The site on the glutaredoxin-like protein DUF836 from Nitrosomonas posed a problem of mixed chemistry. Two tyrosines on a loop, a leucine and an isoleucine offered nonpolar surface, but they lay among histidines and charged side chains. A binder had to cover the greasy parts without leaving polar groups buried and unpaired.

Target sequence: MDRKKLIVYGRRDCHLCQEMIAALQKLQKQIEFQFEVIDIDSDPQLVNQYNERIPVLVSANDKQDEICHYYLDEAALDAYFAKIR

Starting design, a 69-residue minibinder: SLSPAERRERLRRENAGPAAEILRRAREDGSPRGVANAFDAYKREHPGELSFEAIQFLVREGREELAAQ

Modelled complex:
């Protein structure tokens, strides 16, 4: 069961992406959740949608609501987790 | 061929105007999202003007400048 699962849209050779991933990994030591990283260069539609906004943190549900972009917003993430229980 | 430090200084010089504007707006915003909000507003006003490398630099520099205070 993937109750608290997130997606990071990013790209290789992207320092903001690496920083957001590191921040999420650090936060995982305190809060139980999972995330996966998707390289936008794997899909032209993702490039069109996210190219100037990466890294983007979204929910892993069908709507993929944006939680934050460029860098981790812990308050926004906490609000998201509170909403989905 | 430029060293990493020389390239960062070149980016700083080339993007001094946008950097100053983003930092000014981020300070007025005052929230943890200030840099992101400032940058999104800047992009709406200046579409297509910034390369991917410039975007990465400007967001990072804005956050580092605010953190130094």
């Amino acid at each position: 069961m993937d109750r608290k699962k997130l997606i990071v849209y990013g790209r290789r050779d992207c320092h903001l992406c690496q920083e957001m991933i590191a921040a999420l990994q650090k936060l995982q030591k305190q809060i139980e959740f999972q995330f996966e990283v998707i390289d936008i260069d794997s899909d032209p539609q993702l490039v069109n949608q996210y190219n100037e906004r990466i890294p983007v943190l979204v929910s892993a549900n069908d709507k993929q609501d944006e939680i934050c972009h460029y860098y981790l917003d812990e308050a926004a993430l906490d609000a998201y987790f509170a909403k989905i229980r | 061929s430029l060293s990493p430090a020389e390239r960062r200084e070149r980016l700083r010089r080339e993007n001094a105007g946008p950097a100053a504007e983003i930092l000014r707006r981020a300070r007025e915003d005052g929230s943890p999202r200030g840099v992101a909000n400032a940058f999104d507003a800047y992009k709406r006003e200046h579409p297509g003007e910034l390369s991917f490398e410039a975007i990465q630099f400007l967001v990072r520099e804005g956050r580092e400048e605010l953190a130094a205070q």

Nothing here was measured: the structures were predicted, and every statement about binding was inferred from them. The binder met the target mainly through its second and third helices. Each round made substitutions in the baseline, meaning the best design up to that point. Below, target residues are labelled as such, and all others are the binder's.

## Round 1: Lys43 and Gln56

This round put arginine in place of Lys43 and histidine in place of Gln56. Lys43, on helix 2, had formed a salt bridge with target Glu52 and hydrogen bonds to its backbone and to target Tyr70. Gln56, on helix 3, had rested on target Leu16 and bonded to its backbone.

In the prediction, the pair rendered the binder less sticky toward the target, and the starting design stayed. No reliable pose emerged, and neither substitution could be blamed individually.

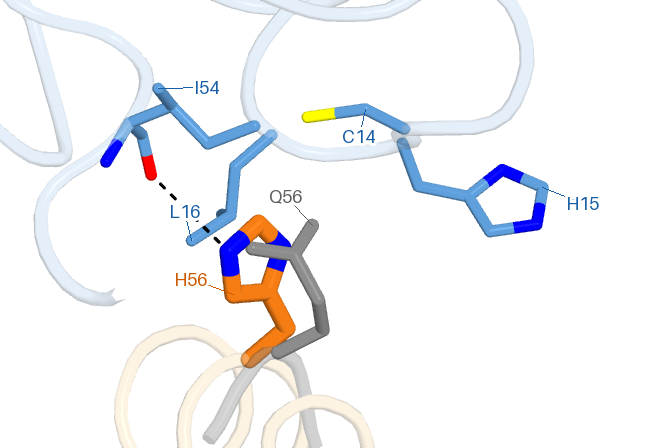
Histidine in place of Gln56 beside target Cys14, His15, Leu16 and Ile54, with the old side chain gray, the new one orange and target residues blue. Throughout, dashed lines are the polar contacts of just the one model drawn; the text counts only contacts that most of the models share.

## Round 2: Ser51 and Glu65

Threonine went in place of Ser51, in the loop before helix 3, and arginine in place of Glu65, within that helix. Neither old residue had touched the target consistently.

Predicted binding went up, and both substitutions entered the baseline. The new residues made no lasting contact either, so the contacts did not explain the gain.

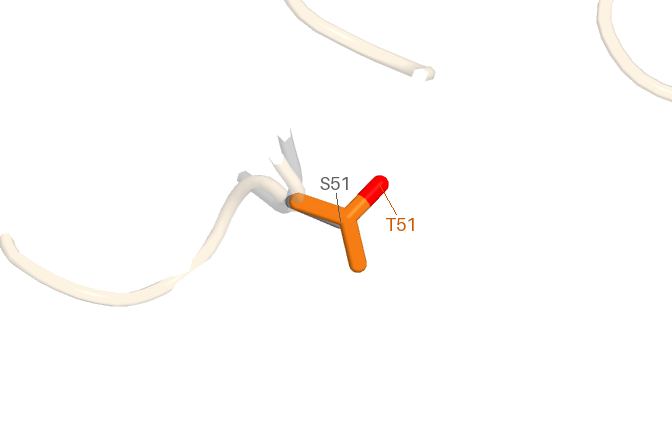
Threonine in place of Ser51, with no target residue near enough to draw.

## Round 3: Val35

Alanine was tried in place of Val35, a helix 2 residue that had leaned on target Tyr71.

The computed verdict was reduced binding, so valine stayed. Alanine only grazed that tyrosine, and Ile55 lost contact with target Tyr70. A lone methyl group probably gave the tyrosine loop too little support.

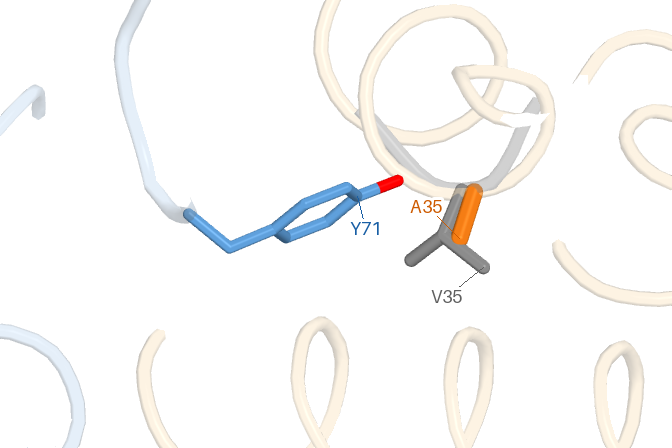
Alanine in place of Val35, beside target Tyr71.

## Round 4: Pro32

Leucine went in place of Pro32, just before helix 2, whose backbone had hydrogen-bonded to target Tyr71.

This rendered the modelled binder far less sticky, and it was dropped. The complex could not be placed with confidence. Proline's ring restricts the backbone and may have held it ready for that bond.

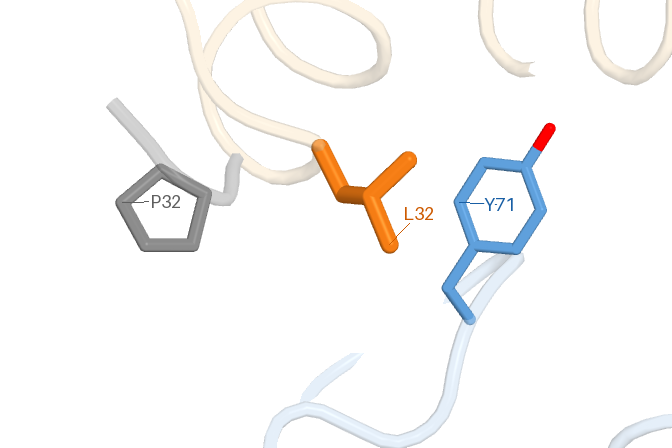
Leucine in place of Pro32, beside target Tyr71.

## Round 5: Ala36 and Arg60

Arginine in place of Ala36 was combined with methionine in place of Arg60. Ala36, on helix 2, had met target Tyr71 through packing and a backbone hydrogen bond. Arg60, on helix 3, had touched target His15 and formed a salt bridge with target Glu19.

Predicted binding went down sharply, and neither was kept. Arg36 retained alanine's contacts, bonded to the backbone of target His69 and Tyr71, and paired with target Asp73. However, Arg33 lost its bonds to the same backbone, and Pro32 lost its bond too. Met60 lay against target His15 and Leu16, without a salt bridge. Either substitution could have contributed.

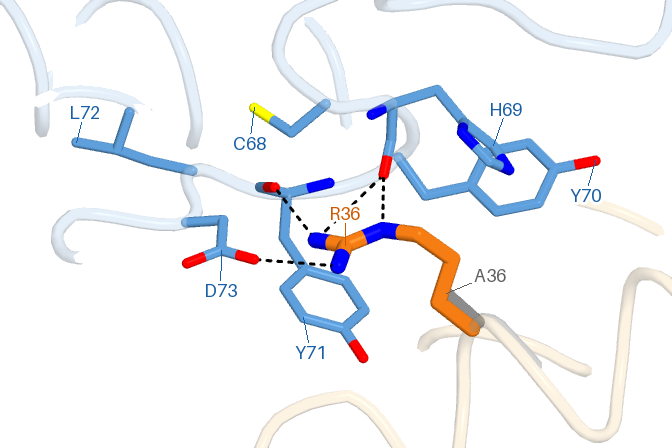
Arginine in place of Ala36, along the target stretch from Cys68 to Asp73.

## Round 6: Ala36

Arginine in place of Ala36, the small neighbor of target Tyr71, was next tried alone.

The verdict was reduced predicted binding, and alanine remained. Arg36 again took over Arg33's bonds to the backbone of target His69 and Tyr71, suggesting that it displaced a better-positioned partner. The milder loss implied that Met60 had added to the damage in round 5.

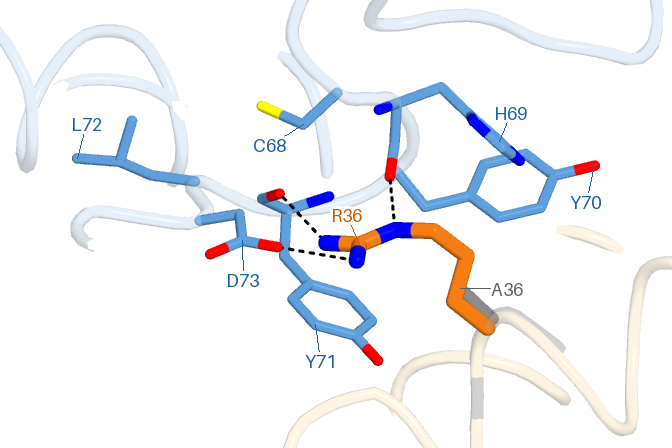
Arginine in place of Ala36, near target His69, Tyr70, Tyr71 and Asp73.

## Round 7: Val59

Isoleucine went in place of Val59, which had faced target Leu16, Tyr70 and Tyr71 from helix 3.

It rendered the binder stickier in the prediction and was carried forward. Ile59 touched the same residues, its extra carbon perhaps filling this nonpolar patch better. The surroundings shifted too: Asp40 gained packing and a hydrogen bond with target Tyr70, and Lys43 settled against target Glu52, while Val35 lost target Tyr71 and Ile55 lost target Tyr70.

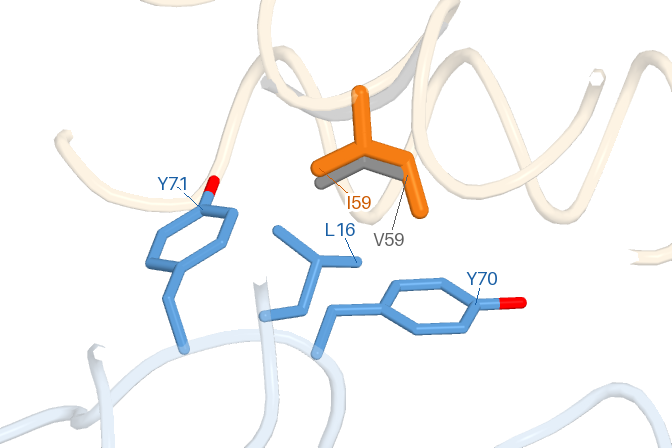
Isoleucine in place of Val59, among target Leu16, Tyr70 and Tyr71.

## Round 8: Arg60

Lysine was tried in place of Arg60, which in this baseline lay against target His15 and hydrogen-bonded to it.

Computed binding went down, so arginine stayed. Lysine traded those contacts for a salt bridge with target Glu19. Positive charge alone seemed insufficient, and arginine's flat guanidinium group may have suited the histidine ring better.

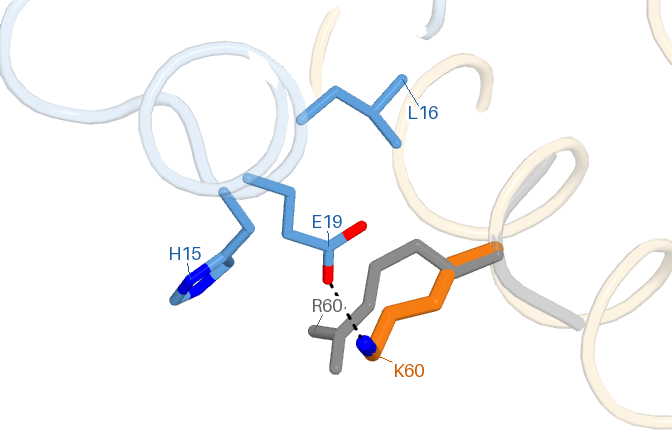
Lysine in place of Arg60, near target His15, Leu16 and Glu19.

## Round 9: Phe52

Methionine went in place of Phe52, which had covered target Arg11, Cys14 and Ile54 from the start of helix 3.

The modelled verdict was reduced binding, and the baseline held. Methionine kept target Ile54 but turned toward target Asn51 and Glu52, while Lys43 lost its bond to target Tyr70. The flexible chain may have unsettled that edge of the site.

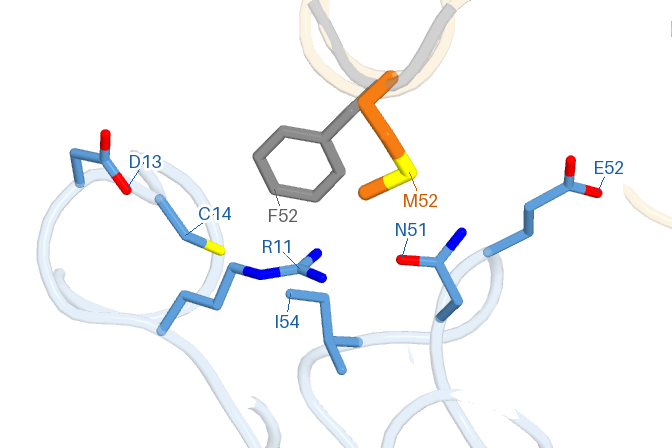
Methionine in place of Phe52, near target Arg11, Cys14, Asn51, Glu52 and Ile54.

## Round 10: Ala36 and Phe52

This round put leucine in place of Ala36 and tyrosine in place of Phe52. The alanine had touched target Tyr71, and the phenylalanine target Arg11, Cys14 and Ile54.

Together they were predicted to render the binder far less sticky, and both were discarded. There was no trustworthy pose. Crowding at position 36 would fit round 6, but the tyrosine's part was unknown.

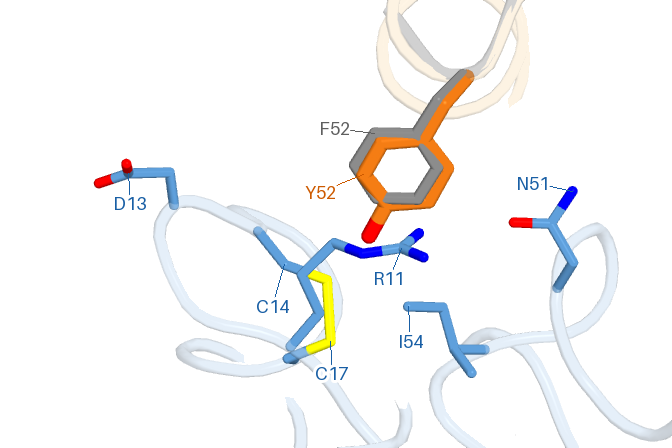
Tyrosine in place of Phe52, laid onto the earlier design's pose near target Arg11, Cys14, Cys17 and Ile54.

## Round 11: Lys43

Tryptophan went in place of Lys43, which had lain along target Glu52 and bonded to its backbone and to target Tyr70.

Expected binding fell steeply, and lysine stayed. The prediction gave no dependable arrangement of the chains. A rigid, uncharged indole was probably a poor fit where a slender cation had reached polar partners.

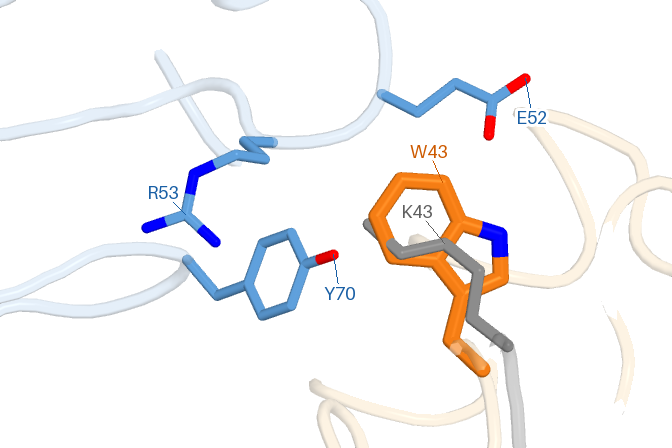
Tryptophan in place of Lys43, near target Glu52, Arg53 and Tyr70.

## Round 12: Phe52

Alanine in place of Phe52 removed the ring that had rested on target Arg11, Cys14 and Ile54.

The verdict was essentially unchanged predicted binding, and the baseline stood. Alanine only brushed target Asn51. Lys43 lost its bond to target Tyr70, while Arg63 gained a salt bridge with target Glu19. Either the ring contributed little or the new bridge offset its loss.

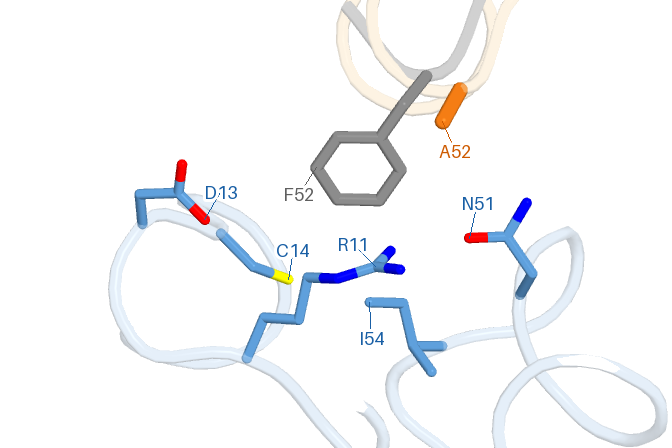
Alanine in place of Phe52, near target Arg11, Cys14, Asn51 and Ile54.

## Round 13: Phe39

Tyrosine was tried in place of Phe39, which had pressed on target Tyr70 from helix 2.

The added hydroxyl rendered the modelled binder far less sticky and was not kept. The ring still met target Tyr70, but Lys43 lost its hold on target Glu52 and Tyr70. Gln56 newly touched target Cys14, and Arg60 target Glu19. The position possibly lacked room for a longer, more polar side chain.

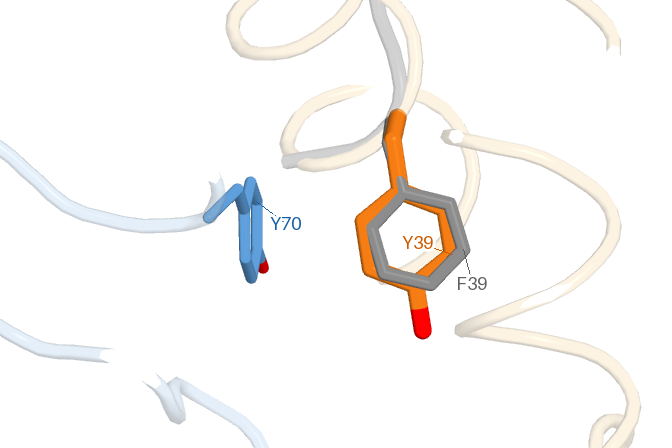
Tyrosine in place of Phe39, beside target Tyr70.

## Round 14: Lys43

Arginine in place of Lys43, the partner of target Glu52 and Tyr70, was now tried alone.

Predicted binding stayed about where it was, and lysine was retained. Arginine bonded to target Tyr70 and formed a salt bridge with target Glu52, a benefit perhaps cancelled by the nearby positive charge of target Arg53. Asp40 also stopped packing against target Tyr70. The result cast suspicion on His56 in round 1, although the baseline had since changed.

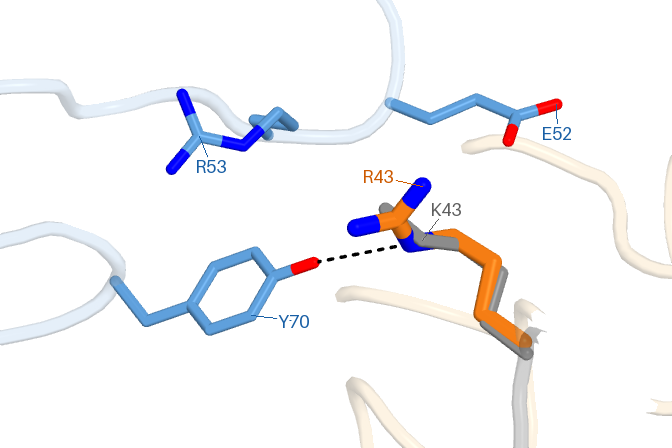
Arginine in place of Lys43, near target Glu52, Arg53 and Tyr70.

## Round 15: Arg33 and Ile59

Isoleucine went in place of Arg33 and tryptophan in place of Ile59. Arg33, on helix 2, had bonded to the backbone of target His69 and Tyr71 and paired with target Asp73. Ile59 had sat among target Leu16, Tyr70 and Tyr71.

The computed verdict was greatly reduced binding, and both were dropped. No credible pose was found. Lost polar bonds, an oversized ring, or both could have been responsible.

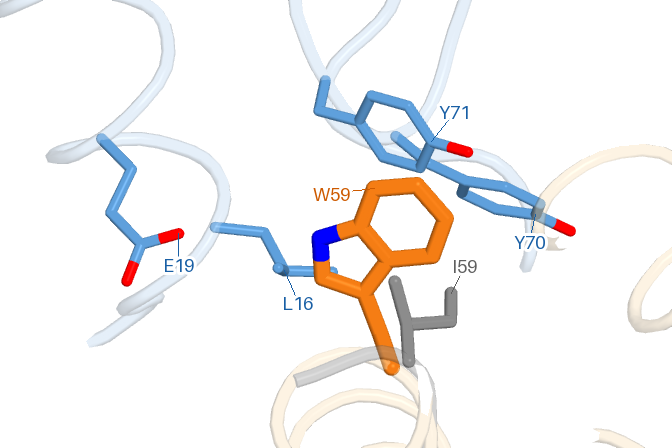
Tryptophan in place of Ile59, laid onto the earlier design's pose near target Leu16, Glu19, Tyr70 and Tyr71.

## Round 16: Asp40 and Ile59

Phenylalanine in place of Asp40 came with threonine in place of Ile59. Asp40, on helix 2, had hydrogen-bonded to target His69 and Tyr70, while Ile59 had covered target Leu16, Tyr70 and Tyr71.

Predicted binding went far down, leaving the baseline as it was. The pose was uncertain. One substitution removed a hydrogen-bond acceptor and the other brought a hydroxyl to a greasy patch, so either was a plausible cause.

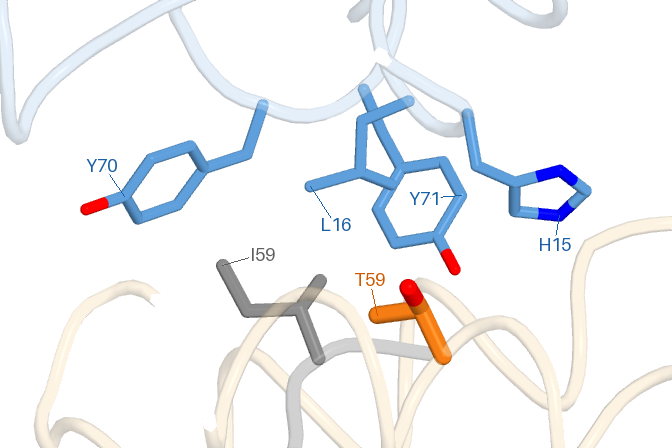
Threonine in place of Ile59, near target His15, Leu16, Tyr70 and Tyr71.

## Round 17: Phe39

Valine went in place of Phe39, whose ring had lain against target Tyr70.

In the prediction, this rendered the binder stickier, and it joined the baseline. Valine still reached target Tyr70, and Ile55 regained contact with that residue. A compact side chain probably let the two helices close around the tyrosine, consistent with the penalty for a larger one in round 13.

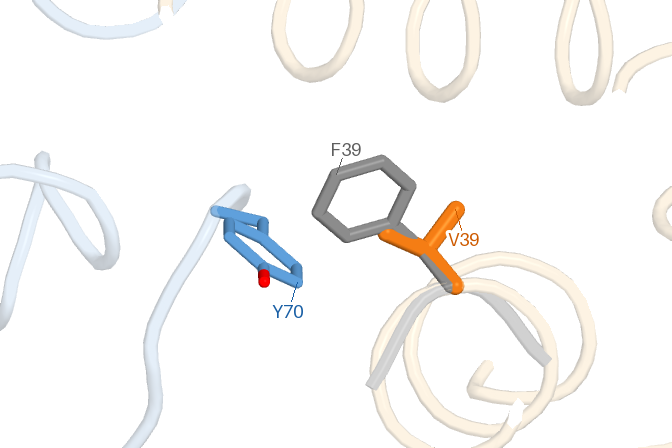
Valine in place of Phe39, beside target Tyr70.

## Round 18: Phe52

Methionine in place of Phe52 was tried on the new baseline, where the ring touched target Cys14 and Ile54.

Computed binding roughly stayed put, and phenylalanine remained. Methionine again turned to target Asn51 and Glu52. The ring no longer reached target Arg11, so there may have been less to lose than in round 9.

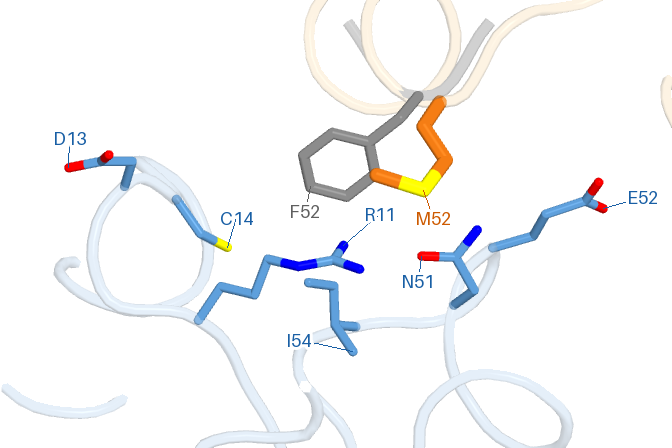
Methionine in place of Phe52, near target Cys14, Asn51, Glu52 and Ile54.

## Round 19: Ile59 and Arg60

Valine went in place of Ile59 and methionine in place of Arg60. The isoleucine had contacted target Leu16, Tyr70 and Tyr71, and the arginine target His15.

The verdict was little change in predicted binding, and neither was adopted. Valine kept the same partners, while methionine spanned target His15 and Leu16. That extra packing may have compensated for the smaller valine, but the effects were not separated.

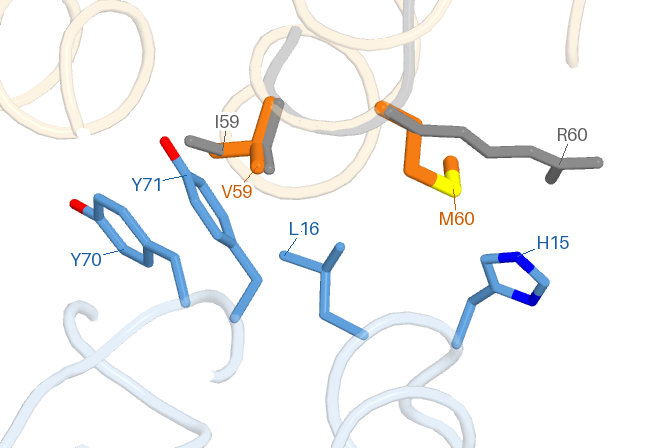
Valine in place of Ile59 and methionine in place of Arg60, near target His15, Leu16, Tyr70 and Tyr71.

## The best design and what the target favored

The best design came from round 17 and was predicted to bind far better than the start, with a confidently modelled interface. It carried threonine in place of Ser51, arginine in place of Glu65, isoleucine in place of Val59 and valine in place of Phe39.

Final sequence: SLSPAERRERLRRENAGPAAEILRRAREDGSPRGVANAVDAYKREHPGELTFEAIQFLIREGRERLAAQ

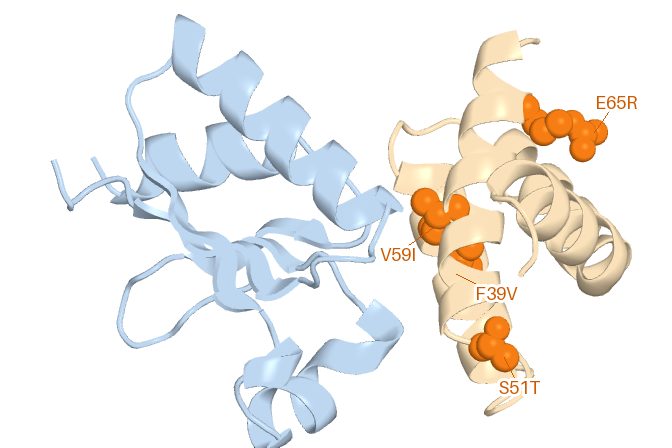
The whole final complex, with the target pale blue, the binder pale orange and the side chains that differ from the start as orange spheres.

The predictions favored a binder built around target Tyr70, Tyr71 and Leu16, covered by compact nonpolar side chains: alanine at 36, valine at 39 and isoleucine at 55 and 59, with valine preferred to alanine at 35. Polar contacts framed this core. The Pro32 backbone and Arg33 held the tyrosine loop, Arg33 also paired with target Asp73, Asp40 bonded to target His69 and Tyr70, and Gln56 bonded to the backbone of target Leu16 and Ile54. Positions 33, 40 and 56 were changed only in pairs, and 55 never, so their individual worth remained uncertain.

Position 43 accepted lysine or arginine, and position 60 favored arginine over lysine. Position 52 was more forgiving, though nothing tried there beat phenylalanine. The predictions argued against bulk at 36, tyrosine at 39, tryptophan at 43 and leucine at 32, and, less certainly, against very large or polar side chains at 59.